# An Antibody Fv on a PadR-Family Transcriptional Regulator

## The target and its surface

The target is a PadR-family transcriptional regulator from a Gemmatimonadota bacterium, possibly one domain of it. PadR proteins are DNA-binding regulators with a winged-helix fold. Every structure and every binding effect described here is a model prediction, so experiments could show something different.

Target: MAEPVELVPGTLDMLILKAVAGEALHGFGIARWIESVTGDRLSVEEGALYPALHRMEAKGWLASEWQRSNRGRRARFYRITEEGRRELAARRVRWEGSVWAVDRILDAGE

The binder is an antibody Fv, a VH paired with a VL. Residues are numbered sequentially along each chain, not by an antibody scheme.

Starting design: VH: QVQLVESGAEVKKPGSSVKVSCKASGGSFNSGTISWVRQAPGRGLEWMGRFRPRFGKTNYAQNFPGRVTITADKSTSTVYMELRSLTSDDTAVYYCARFDMTFLDFVWGQGTMVTVSS VL: AIRMTQSPSTLSASVGDRVTITCRASQTIYSALAWYQQKPGKAPKLLIYDAGTLQSGVPSRFSGSGSGTEFTLTISSLQPDDFATYYCQQFFGPNSYTFGQGTRLEIK

Predicted structure:
Amino acid sequence: MAEPVELVPGTLDMLILKAVAGEALHGFGIARWIESVTGDRLSVEEGALYPALHRMEAKGWLASEWQRSNRGRRARFYRITEEGRRELAARRVRWEGSVWAVDRILDAGE
Amino acid sequence: QVQLVESGAEVKKPGSSVKVSCKASGGSFNSGTISWVRQAPGRGLEWMGRFRPRFGKTNYAQNFPGRVTITADKSTSTVYMELRSLTSDDTAVYYCARFDMTFLDFVWGQGTMVTVSS
Amino acid sequence: AIRMTQSPSTLSASVGDRVTITCRASQTIYSALAWYQQKPGKAPKLLIYDAGTLQSGVPSRFSGSGSGTEFTLTISSLQPDDFATYYCQQFFGPNSYTFGQGTRLEIK
């Protein structure tokens, strides 16, 4: 079992945008994608997932519609919008900058 | 498909404990969440707690303070619920249920009757 | 824990009637709500999850609506097989999946 990591506060929306950038997914499919890609080191709980999806749809970054799942059942699927793609790109740039700054500080005096 | 088979009915005395098993078969043990739900005769459904096999994580209902322990044995795909300090109010059918929101699979065990009598 | 309150507790209706059962959460649960049907001696059967998504094999006369704190289950035209007890359940948390107290739907 891989050791869990804590989700960095404020990053969940970026991870959700990345999860749906390739194809639309239903909400728990998004959570499962994030968990799977990280080798189950991150877990996404309902209490974080639902507020994020609601907020991101209200901001226009996601849109949802009913579709058939891969099991043939009807589910609400979320897709990334053009606004969502721009937001993902912006968040990725900010994340990369933050990583650079932290690493520069941690490497100081080496 | 996933099937959940629970252990047999039990008769217990007040003050004792009961441990009910729930064996999962026909699917991935790690997928979804295993919950324990009880129902007293003529009463409603009462959620007791859950176990997420993939993450080894448990959560308990607040109305059973310190009385419920949920454990698992991954090698046998079995989840256990132990309820301690039994009273007659604990007489109920105890269900395990697997809720897999990713694949939209919802499966209930057959229920285990636990009777607590003085 | 989030409290779930159903109304009515008992409902009498005839075949062909439209019935509505209401579930209220003590705080927002967004759409993290499921509806179950239970017949005597049987485990509950999921009808609707995520507030409005109909489970496979459930007749289309069942529908769910609502978000936040107020939710409804509607049966558009009752059939004899629909007389049962109905429960709502929140699965939002934190760390709990509480049920409503149930609504017993009886034949008039």

The site combines three kinds of surface. One is acidic: the target's Glu35, Asp40, Glu45 and Glu46. The second is aromatic and nonpolar, centred on Phe28, with Tyr50 and Pro51 nearby. The third is a basic stretch of strand and loop: Arg71, Arg73, Arg74 and Arg76, with Trp66 and Ala75 among them.

The starting VH sets arginines from CDR-H2 against the acidic surface, while its CDR-H3 reaches Phe28 and the basic stretch. The VL covers Tyr50 and the strands. In each round, one or two mutations are made to the running best, which is replaced only if the new design is predicted to bind better.

## Light-chain loops at the strands, heavy-chain loops at the acidic patch

The first round makes two VL mutations, Leu54 to Asp in CDR-L2 and Phe91 to Trp in CDR-L3. Leu54 has no steady contact with the target, while Phe91 packs against the target's Phe28 and Tyr50. Predicted binding is stronger, and both mutations are carried forward. Asp54 now forms a salt bridge with the target's Arg68 and hydrogen bonds with Arg74. Trp91 keeps Phe28 but loses Tyr50, and VH Phe99 and Leu104 now also pack on Phe28. An acid suits this basic stretch, which probably helps, though the pair cannot be separated.

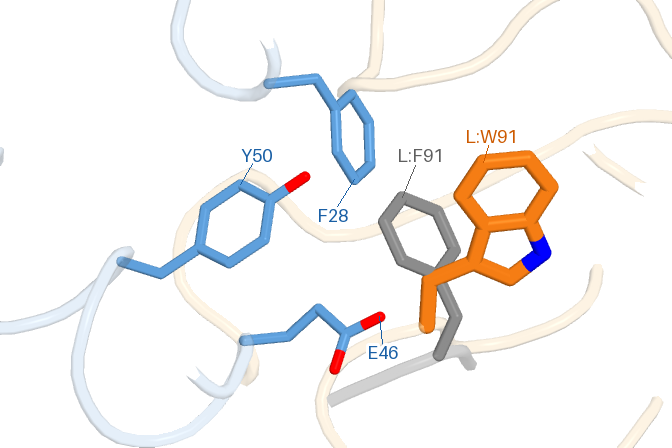
Close-up of VL Phe91 to Trp with the target's Phe28, Glu46 and Tyr50; the old side chain is gray, the new one orange and the target's residues blue. Throughout, dashed lines are the polar contacts of just the one model drawn; only those that persist from model to model count as bonds in the text.

The next round turns to VH, with Arg50 to Ile in CDR-H2 and Thr102 to Ile in CDR-H3. Arg50 forms a salt bridge with the target's Glu46; Thr102 only grazes Arg32. Predicted affinity decreases sharply, and the running best stands. The model offers no reliable placement for the variant, so its new contacts are unknown. Isoleucine has no charge to offer Glu46, a likely part of the loss.

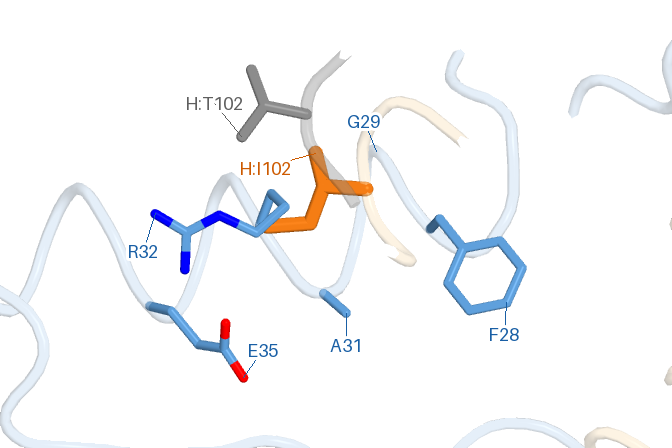
VH Thr102 to Ile, laid onto the earlier design's pose, with the target's Phe28, Gly29, Ala31, Arg32 and Glu35.

## CDR-L1 and CDR-L2, with a turn to CDR-H3

Two CDR-L2 neighbours change together: VL Thr53 to Tyr and Asp54 to Gln. Thr53 packs on the target's Ala75, and Asp54 holds Arg68 and Arg74 as before. Predicted binding is much weaker, so neither mutation is kept. The variant's pose is too uncertain to read. Glutamine is polar but uncharged, so it cannot replace the salt bridge; what the larger Tyr53 contributes is unclear.

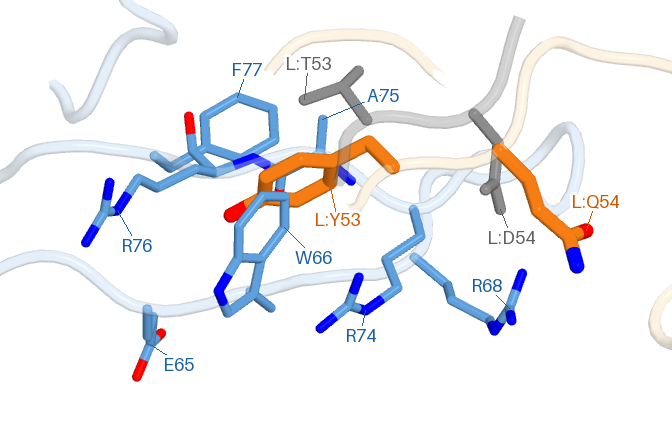
VL Thr53 to Tyr and Asp54 to Gln, laid onto the earlier design's pose, with the target's Glu65, Trp66, Arg68, Arg74, Ala75, Arg76 and Phe77.

VL Tyr30 to Phe in CDR-L1 is then paired with Asp54 to Leu, which restores the starting residue at position 54. Tyr30 packs on the target's Tyr50, Pro51 and His54. The result is a large drop in predicted affinity, and the running best is unchanged. No dependable contacts can be assigned to the new side chains. Losing the acid beside the target's arginines may contribute, but so may losing the tyrosine hydroxyl.

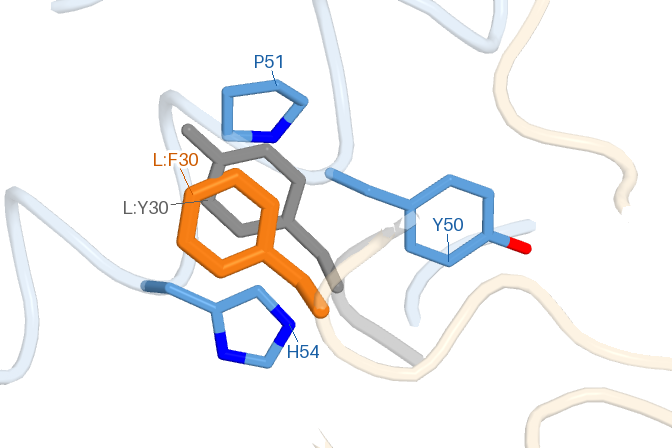
Close-up of VL Tyr30 to Phe with the target's Tyr50, Pro51 and His54.

The following round joins VH Leu104 to Ile in CDR-H3 with VL Ser31 to Arg in CDR-L1. Leu104 packs on the target's His26 and Phe28, whereas Ser31 makes only slight contact with Tyr50. Predicted binding is far weaker, and both mutations are dropped. The modelled pose is again not trustworthy. Leucine and isoleucine are alike in size and polarity, so simple chemistry does not explain the loss.

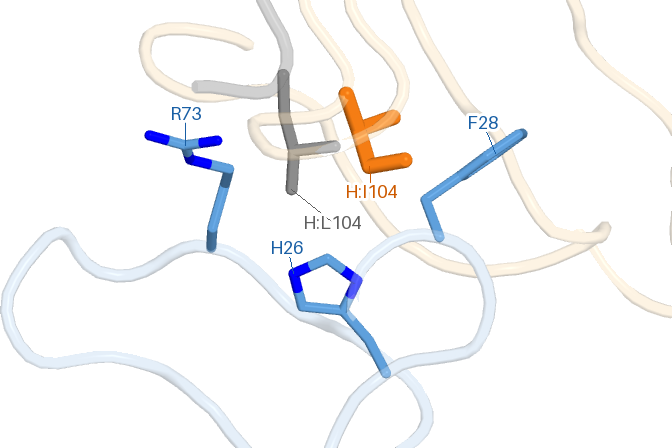
VH Leu104 to Ile, laid onto the earlier design's pose, with the target's His26, Phe28 and Arg73.

Back in CDR-L2, VL Asp50 becomes Met and Gly52 becomes Tyr. Asp50 lies lightly against the target's Tyr50, Trp66 and Arg76, and the backbone of Gly52 hydrogen-bonds to Arg74. Predicted affinity again decreases heavily, leaving the running best in place. The new contacts cannot be read with confidence. Tyrosine is far bulkier than glycine and may crowd a place where the backbone sits close to the target, although the change at position 50 could matter too.

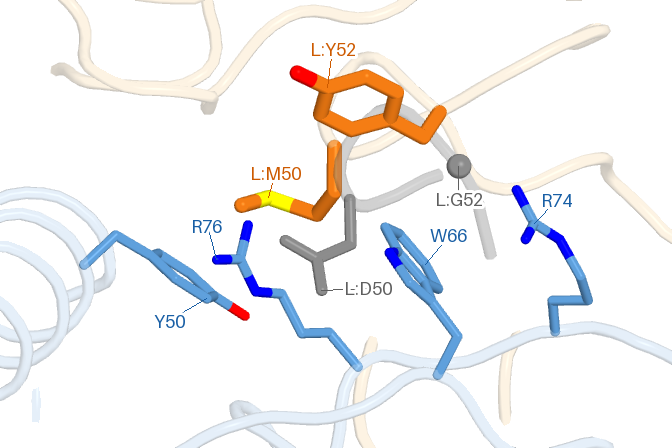
Close-up of VL Asp50 to Met and Gly52 to Tyr with the target's Tyr50, Trp66, Arg74 and Arg76.

VL Ser31 to Arg now returns alone, starting from the same slight touch on the target's Tyr50. Predicted binding is essentially unchanged, and the mutation is not carried forward. Arg31 packs on Tyr50 and Arg76 and hydrogen-bonds to Tyr78, but it also brings its positive charge close to that of Arg76. This repulsion may offset the new contacts. Since Arg31 costs little by itself, the earlier loss points towards VH Leu104 to Ile, or to the two acting together.

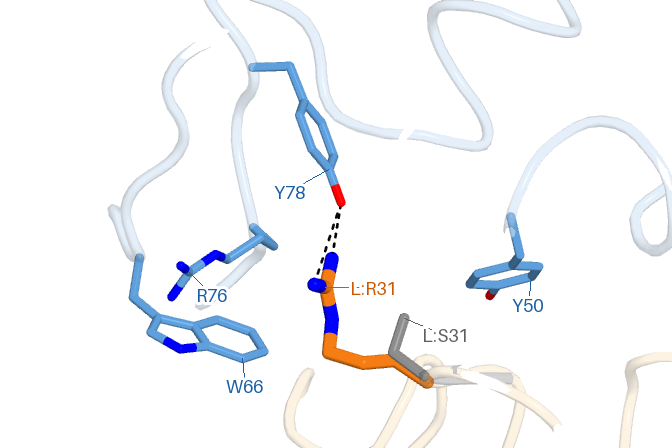
Close-up of VL Ser31 to Arg with the target's Tyr50, Trp66, Arg76 and Tyr78.

## The Phe28 cluster, the Asp40 corner and the Tyr50 helix

VH Phe99 to Tyr in CDR-H3 is tried with VL Gly52 to Ala in CDR-L2. Phe99 packs on the target's Phe28, and Gly52 supplies its backbone hydrogen bond to Arg74. Predicted binding is much weaker, and the running best holds. Tyr99 has no steady contact, and VH Leu104 and VL Tyr49 also come away from Phe28. Ala52 packs on Trp66 but no longer shows the bond to Arg74. A polar hydroxyl may suit the nonpolar surroundings of Phe28 poorly, but either mutation could be responsible.

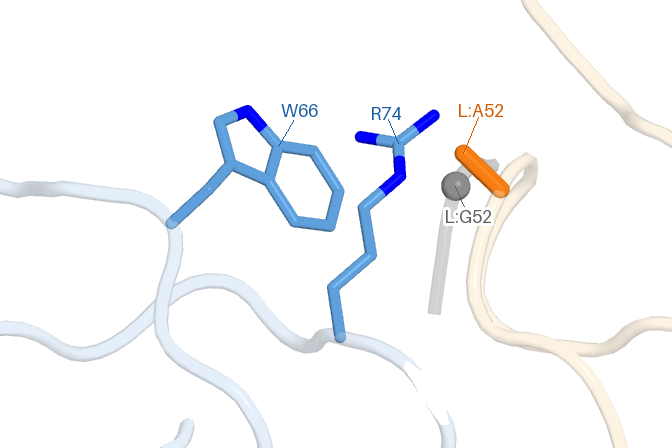
Close-up of VL Gly52 to Ala with the target's Trp66 and Arg74.

Next come VH Arg54 to Met in CDR-H2 and VL Thr53 to Phe in CDR-L2. Arg54 forms a salt bridge with the target's Asp40 and packs on it, while tolerating the like charge of nearby Arg32. Thr53 rests on Ala75. Predicted affinity falls a long way, and neither change is retained. Met54 still packs on Arg32 and Asp40, and Phe53 spreads over Trp66, Arg74, Ala75 and Arg76, yet VH Phe99 and Leu104 lose Phe28. More packing on the strands evidently does not compensate; the missing charge opposite Asp40 is a plausible cause.

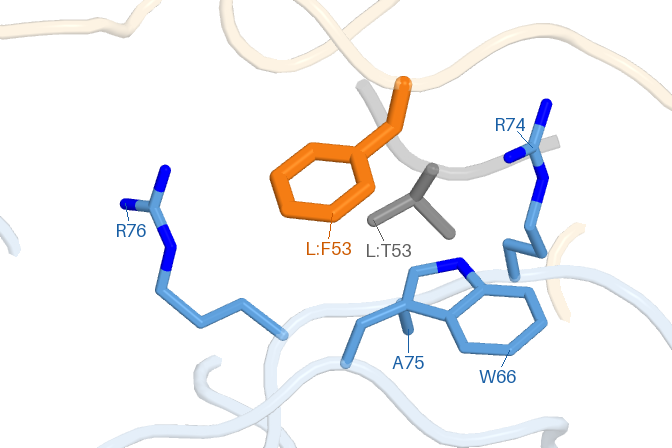
Close-up of VL Thr53 to Phe with the target's Trp66, Arg74, Ala75 and Arg76.

In CDR-L3, VL Phe92 to Trp is combined with Tyr97 to Arg. Phe92 packs on the target's Gly47, Tyr50 and Pro51 and shares a backbone-to-backbone hydrogen bond with Gly47; Tyr97 just reaches Glu46. Predicted binding is far weaker, and the running best remains. The variant has no pose worth interpreting. An arginine near Glu46 might be expected to help, so the bulk of Trp92 is the more likely difficulty, though this pair does not prove it.

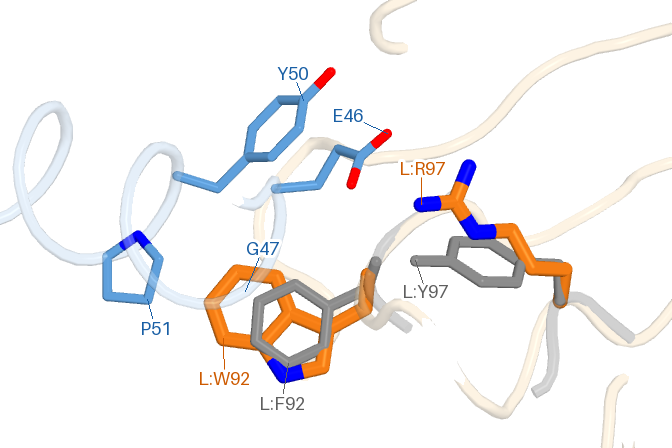
VL Phe92 to Trp and Tyr97 to Arg, laid onto the earlier design's pose, with the target's Glu46, Gly47, Tyr50 and Pro51.

VL Tyr30 to Phe is now made alone, removing one hydroxyl from a residue that packs on the target's Tyr50, Pro51 and His54. Predicted affinity still decreases greatly, and Tyr30 stays. Phe30 packs on the same three residues, so the contacts do not explain the loss. The hydroxyl is the only thing removed, and it appears to matter in a way the contacts do not show.

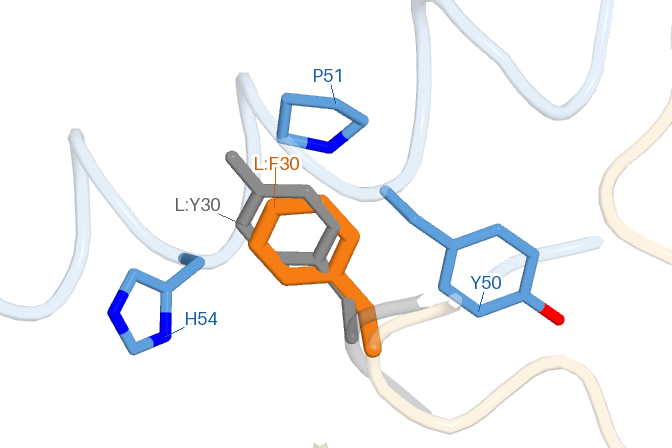
Close-up of VL Tyr30 to Phe, made alone, with the target's Tyr50, Pro51 and His54.

Two residues that share a number change next: VH Arg50 to Leu and VL Asp50 to Leu. The arginine forms a salt bridge with the target's Glu46, and the aspartate sits lightly by Tyr50, Trp66 and Arg76. Predicted binding is much weaker, so both original residues remain. The binder settles into a different pose, where VH Leu50 finds no steady partner and VL Leu50 packs on Arg76. Two charged residues give way to nonpolar ones on a charged surface, which probably weakens the anchoring.

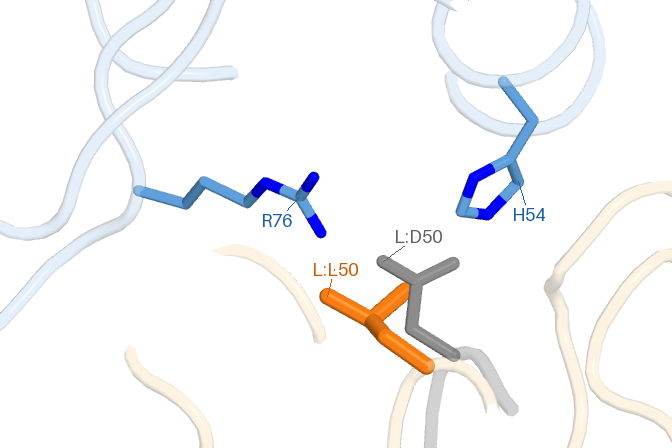
Close-up of VL Asp50 to Leu, the old binder laid onto the new pose, with the target's His54 and Arg76.

VH Arg54 to Asn is then joined by VH Thr102 to Ile. Arg54 still pairs with the target's Asp40, and Thr102 merely brushes Arg32. There is another large fall in predicted affinity, and the running best is kept. Asn54 hydrogen-bonds to Asp40 and packs on it, and Ile102 packs on Arg32, but VH Phe99 and Leu104 lose Phe28. A neutral hydrogen bond is probably a poor substitute for the salt bridge, although Ile102 may share the blame.

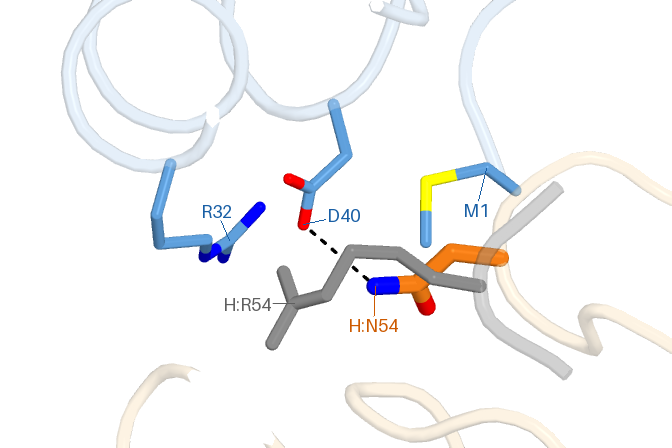
Close-up of VH Arg54 to Asn with the target's Met1, Arg32 and Asp40.

The same corner is tested with VH Arg54 to Glu and Phe55 to Tyr. Arg54 has its salt bridge to the target's Asp40, and Phe55 packs on Glu35, Asp40, Leu42 and Ser43. Predicted binding is again far weaker, and neither mutation advances. The variant's contacts cannot be assigned reliably. Glutamate puts a negative charge where Asp40 is already negative, so repulsion is a reasonable suspicion; the effect of Tyr55 is not isolated.

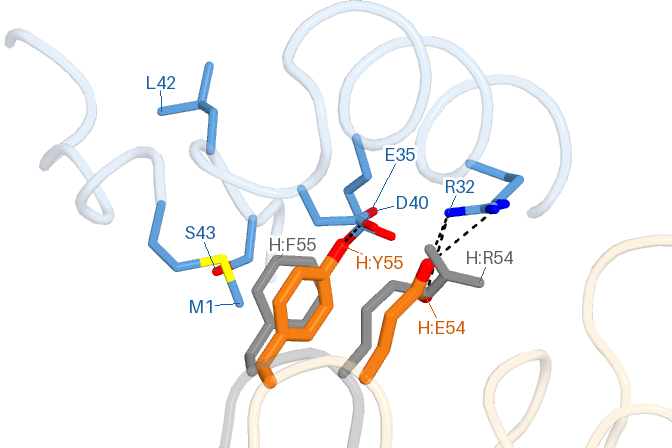
Close-up of VH Phe55 to Tyr and Arg54 to Glu with the target's Met1, Arg32, Glu35, Asp40, Leu42 and Ser43.

## CDR-L3 at the helix, CDR-H2 at Glu35 and the loop edges

One CDR-L3 mutation, VL Phe92 to Leu, replaces the ring that packs on the target's Gly47, Tyr50 and Pro51. Predicted affinity increases, and Leu92 joins the running best. It keeps the backbone-to-backbone hydrogen bond with Gly47 and the packing on Gly47 and Tyr50, but gives up Pro51. A smaller nonpolar side chain may simply fit better here, though the contacts alone do not account for the gain.

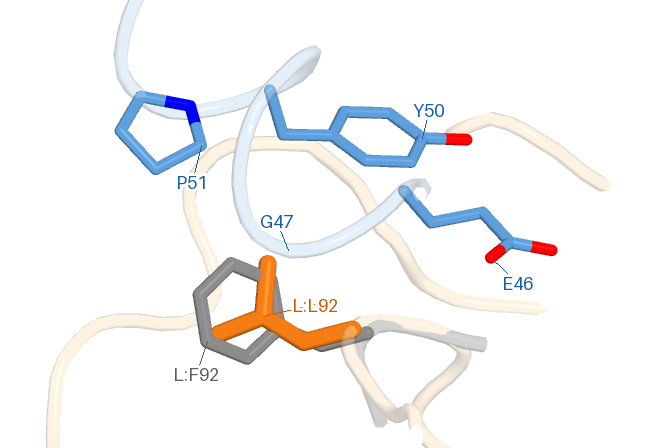
Close-up of VL Phe92 to Leu with the target's Glu46, Gly47, Tyr50 and Pro51.

VH Arg52 to Tyr follows, alone, in CDR-H2. Arg52 forms a salt bridge with the target's Glu35 despite the like charge of nearby Arg32. Predicted binding is much weaker, and Arg52 is retained. Tyr52 still hydrogen-bonds to Glu35, but VH Arg50 loses its salt bridge with Glu45, and VH Phe99 and Leu104 leave Phe28. An uncharged side chain likely cannot replace arginine beside so many acids.

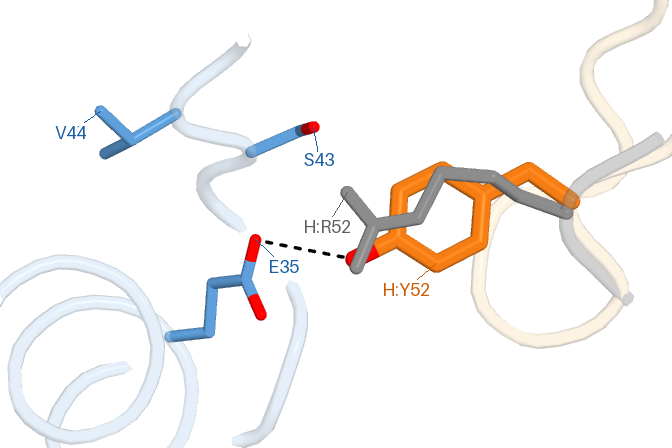
Close-up of VH Arg52 to Tyr with the target's Glu35, Ser43 and Val44.

The same arginine is changed again, this time VH Arg52 to Trp, along with VL Thr53 to Met. The arginine holds the target's Glu35, and the threonine lies on Ala75. Predicted affinity decreases, less drastically than with Tyr52, and the running best does not change. Trp52 packs on Ser43 and Glu45, and Met53 on His26 and Ala75. The salt bridge to Glu35 is gone, and the contacts of VH Arg50 with Glu45 and of Phe99 and Leu104 with Phe28 are lost as before. The missing positive charge again fits the result, with Met53 as a possible contributor.

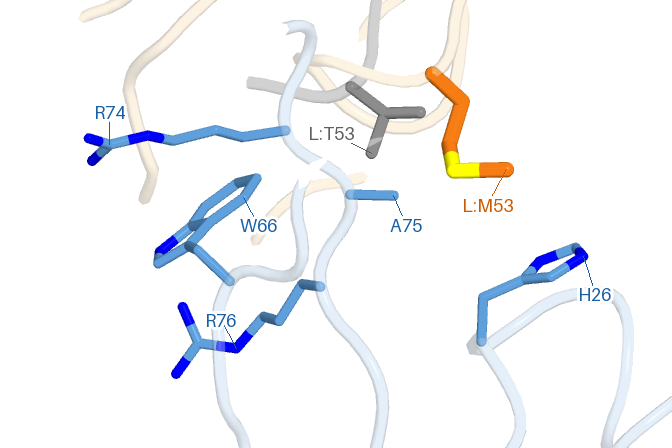
Close-up of VL Thr53 to Met with the target's His26, Trp66, Arg74, Ala75 and Arg76.

Two VH positions without steady target contacts change together: Gly56 to Asp in CDR-H2 and Phe103 to Thr in CDR-H3. Predicted binding is stronger, and both mutations enter the running best. Asp56 still has no steady partner, and Thr103 only skims the target's Arg71 and Arg73. VL Asp54 meanwhile loses a backbone hydrogen bond to Arg73. The contacts do not explain the gain, nor do they show which mutation matters.

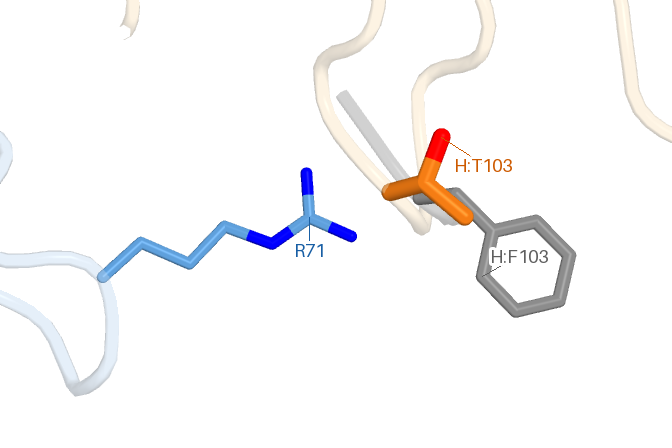
Close-up of VH Phe103 to Thr with the target's Arg71.

## The final complex

That last variant is the overall best, with much stronger predicted binding than the starting design. It carries VH Gly56 to Asp and Phe103 to Thr, and VL Leu54 to Asp, Phe91 to Trp and Phe92 to Leu.

Final design: VH: QVQLVESGAEVKKPGSSVKVSCKASGGSFNSGTISWVRQAPGRGLEWMGRFRPRFDKTNYAQNFPGRVTITADKSTSTVYMELRSLTSDDTAVYYCARFDMTTLDFVWGQGTMVTVSS VL: AIRMTQSPSTLSASVGDRVTITCRASQTIYSALAWYQQKPGKAPKLLIYDAGTDQSGVPSRFSGSGSGTEFTLTISSLQPDDFATYYCQQWLGPNSYTFGQGTRLEIK

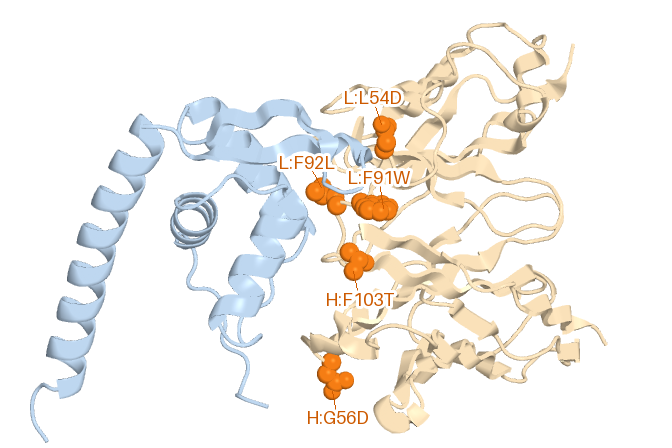
The whole final complex, with the target pale blue, the binder pale orange and the side chains that differ from the start shown as orange spheres.

## What this target wants from a binder

The predictions favor positive charge from CDR-H2 against the target's acidic patch. In the final model, VH Arg50 pairs with Glu45 and Glu46, Arg52 with Glu35, and Arg54 with Asp40. The case is clearest at Arg52, where a lone change to Tyr is costly. Every replacement of Arg50 or Arg54 also fails, but always alongside another mutation. Neutral or acidic side chains are best avoided at all three.

Phe28 wants nonpolar and aromatic company: VH Phe99, Met101 and Leu104, with VL Tyr49 and Trp91. Contacts there disappear in several weaker variants, even when the mutation lies elsewhere. Tyr at VH 99 and Ile at VH 104 look unpromising, though neither is tested alone.

On the helix around Tyr50, VL Tyr30 should keep its hydroxyl, as the lone change to Phe shows. VL position 92 favors the modest, nonpolar Leu over Phe; Trp fares badly there, but only in a pair.

Along the basic strand, an acid at VL 54 is favored. Gln and the original Leu both accompany losses, each with a second mutation. The small residues Gly52 and Thr53 also seem worth keeping, since larger replacements appear only in weaker designs, again never alone. VL Asp50 follows the same pattern when changed to Met or Leu. Arg at VL 31 is tolerated but brings no predicted gain.

Finally, positions with little direct contact still deserve attention. Asp at VH 56 and Thr at VH 103 together improve the prediction for reasons the contacts leave open.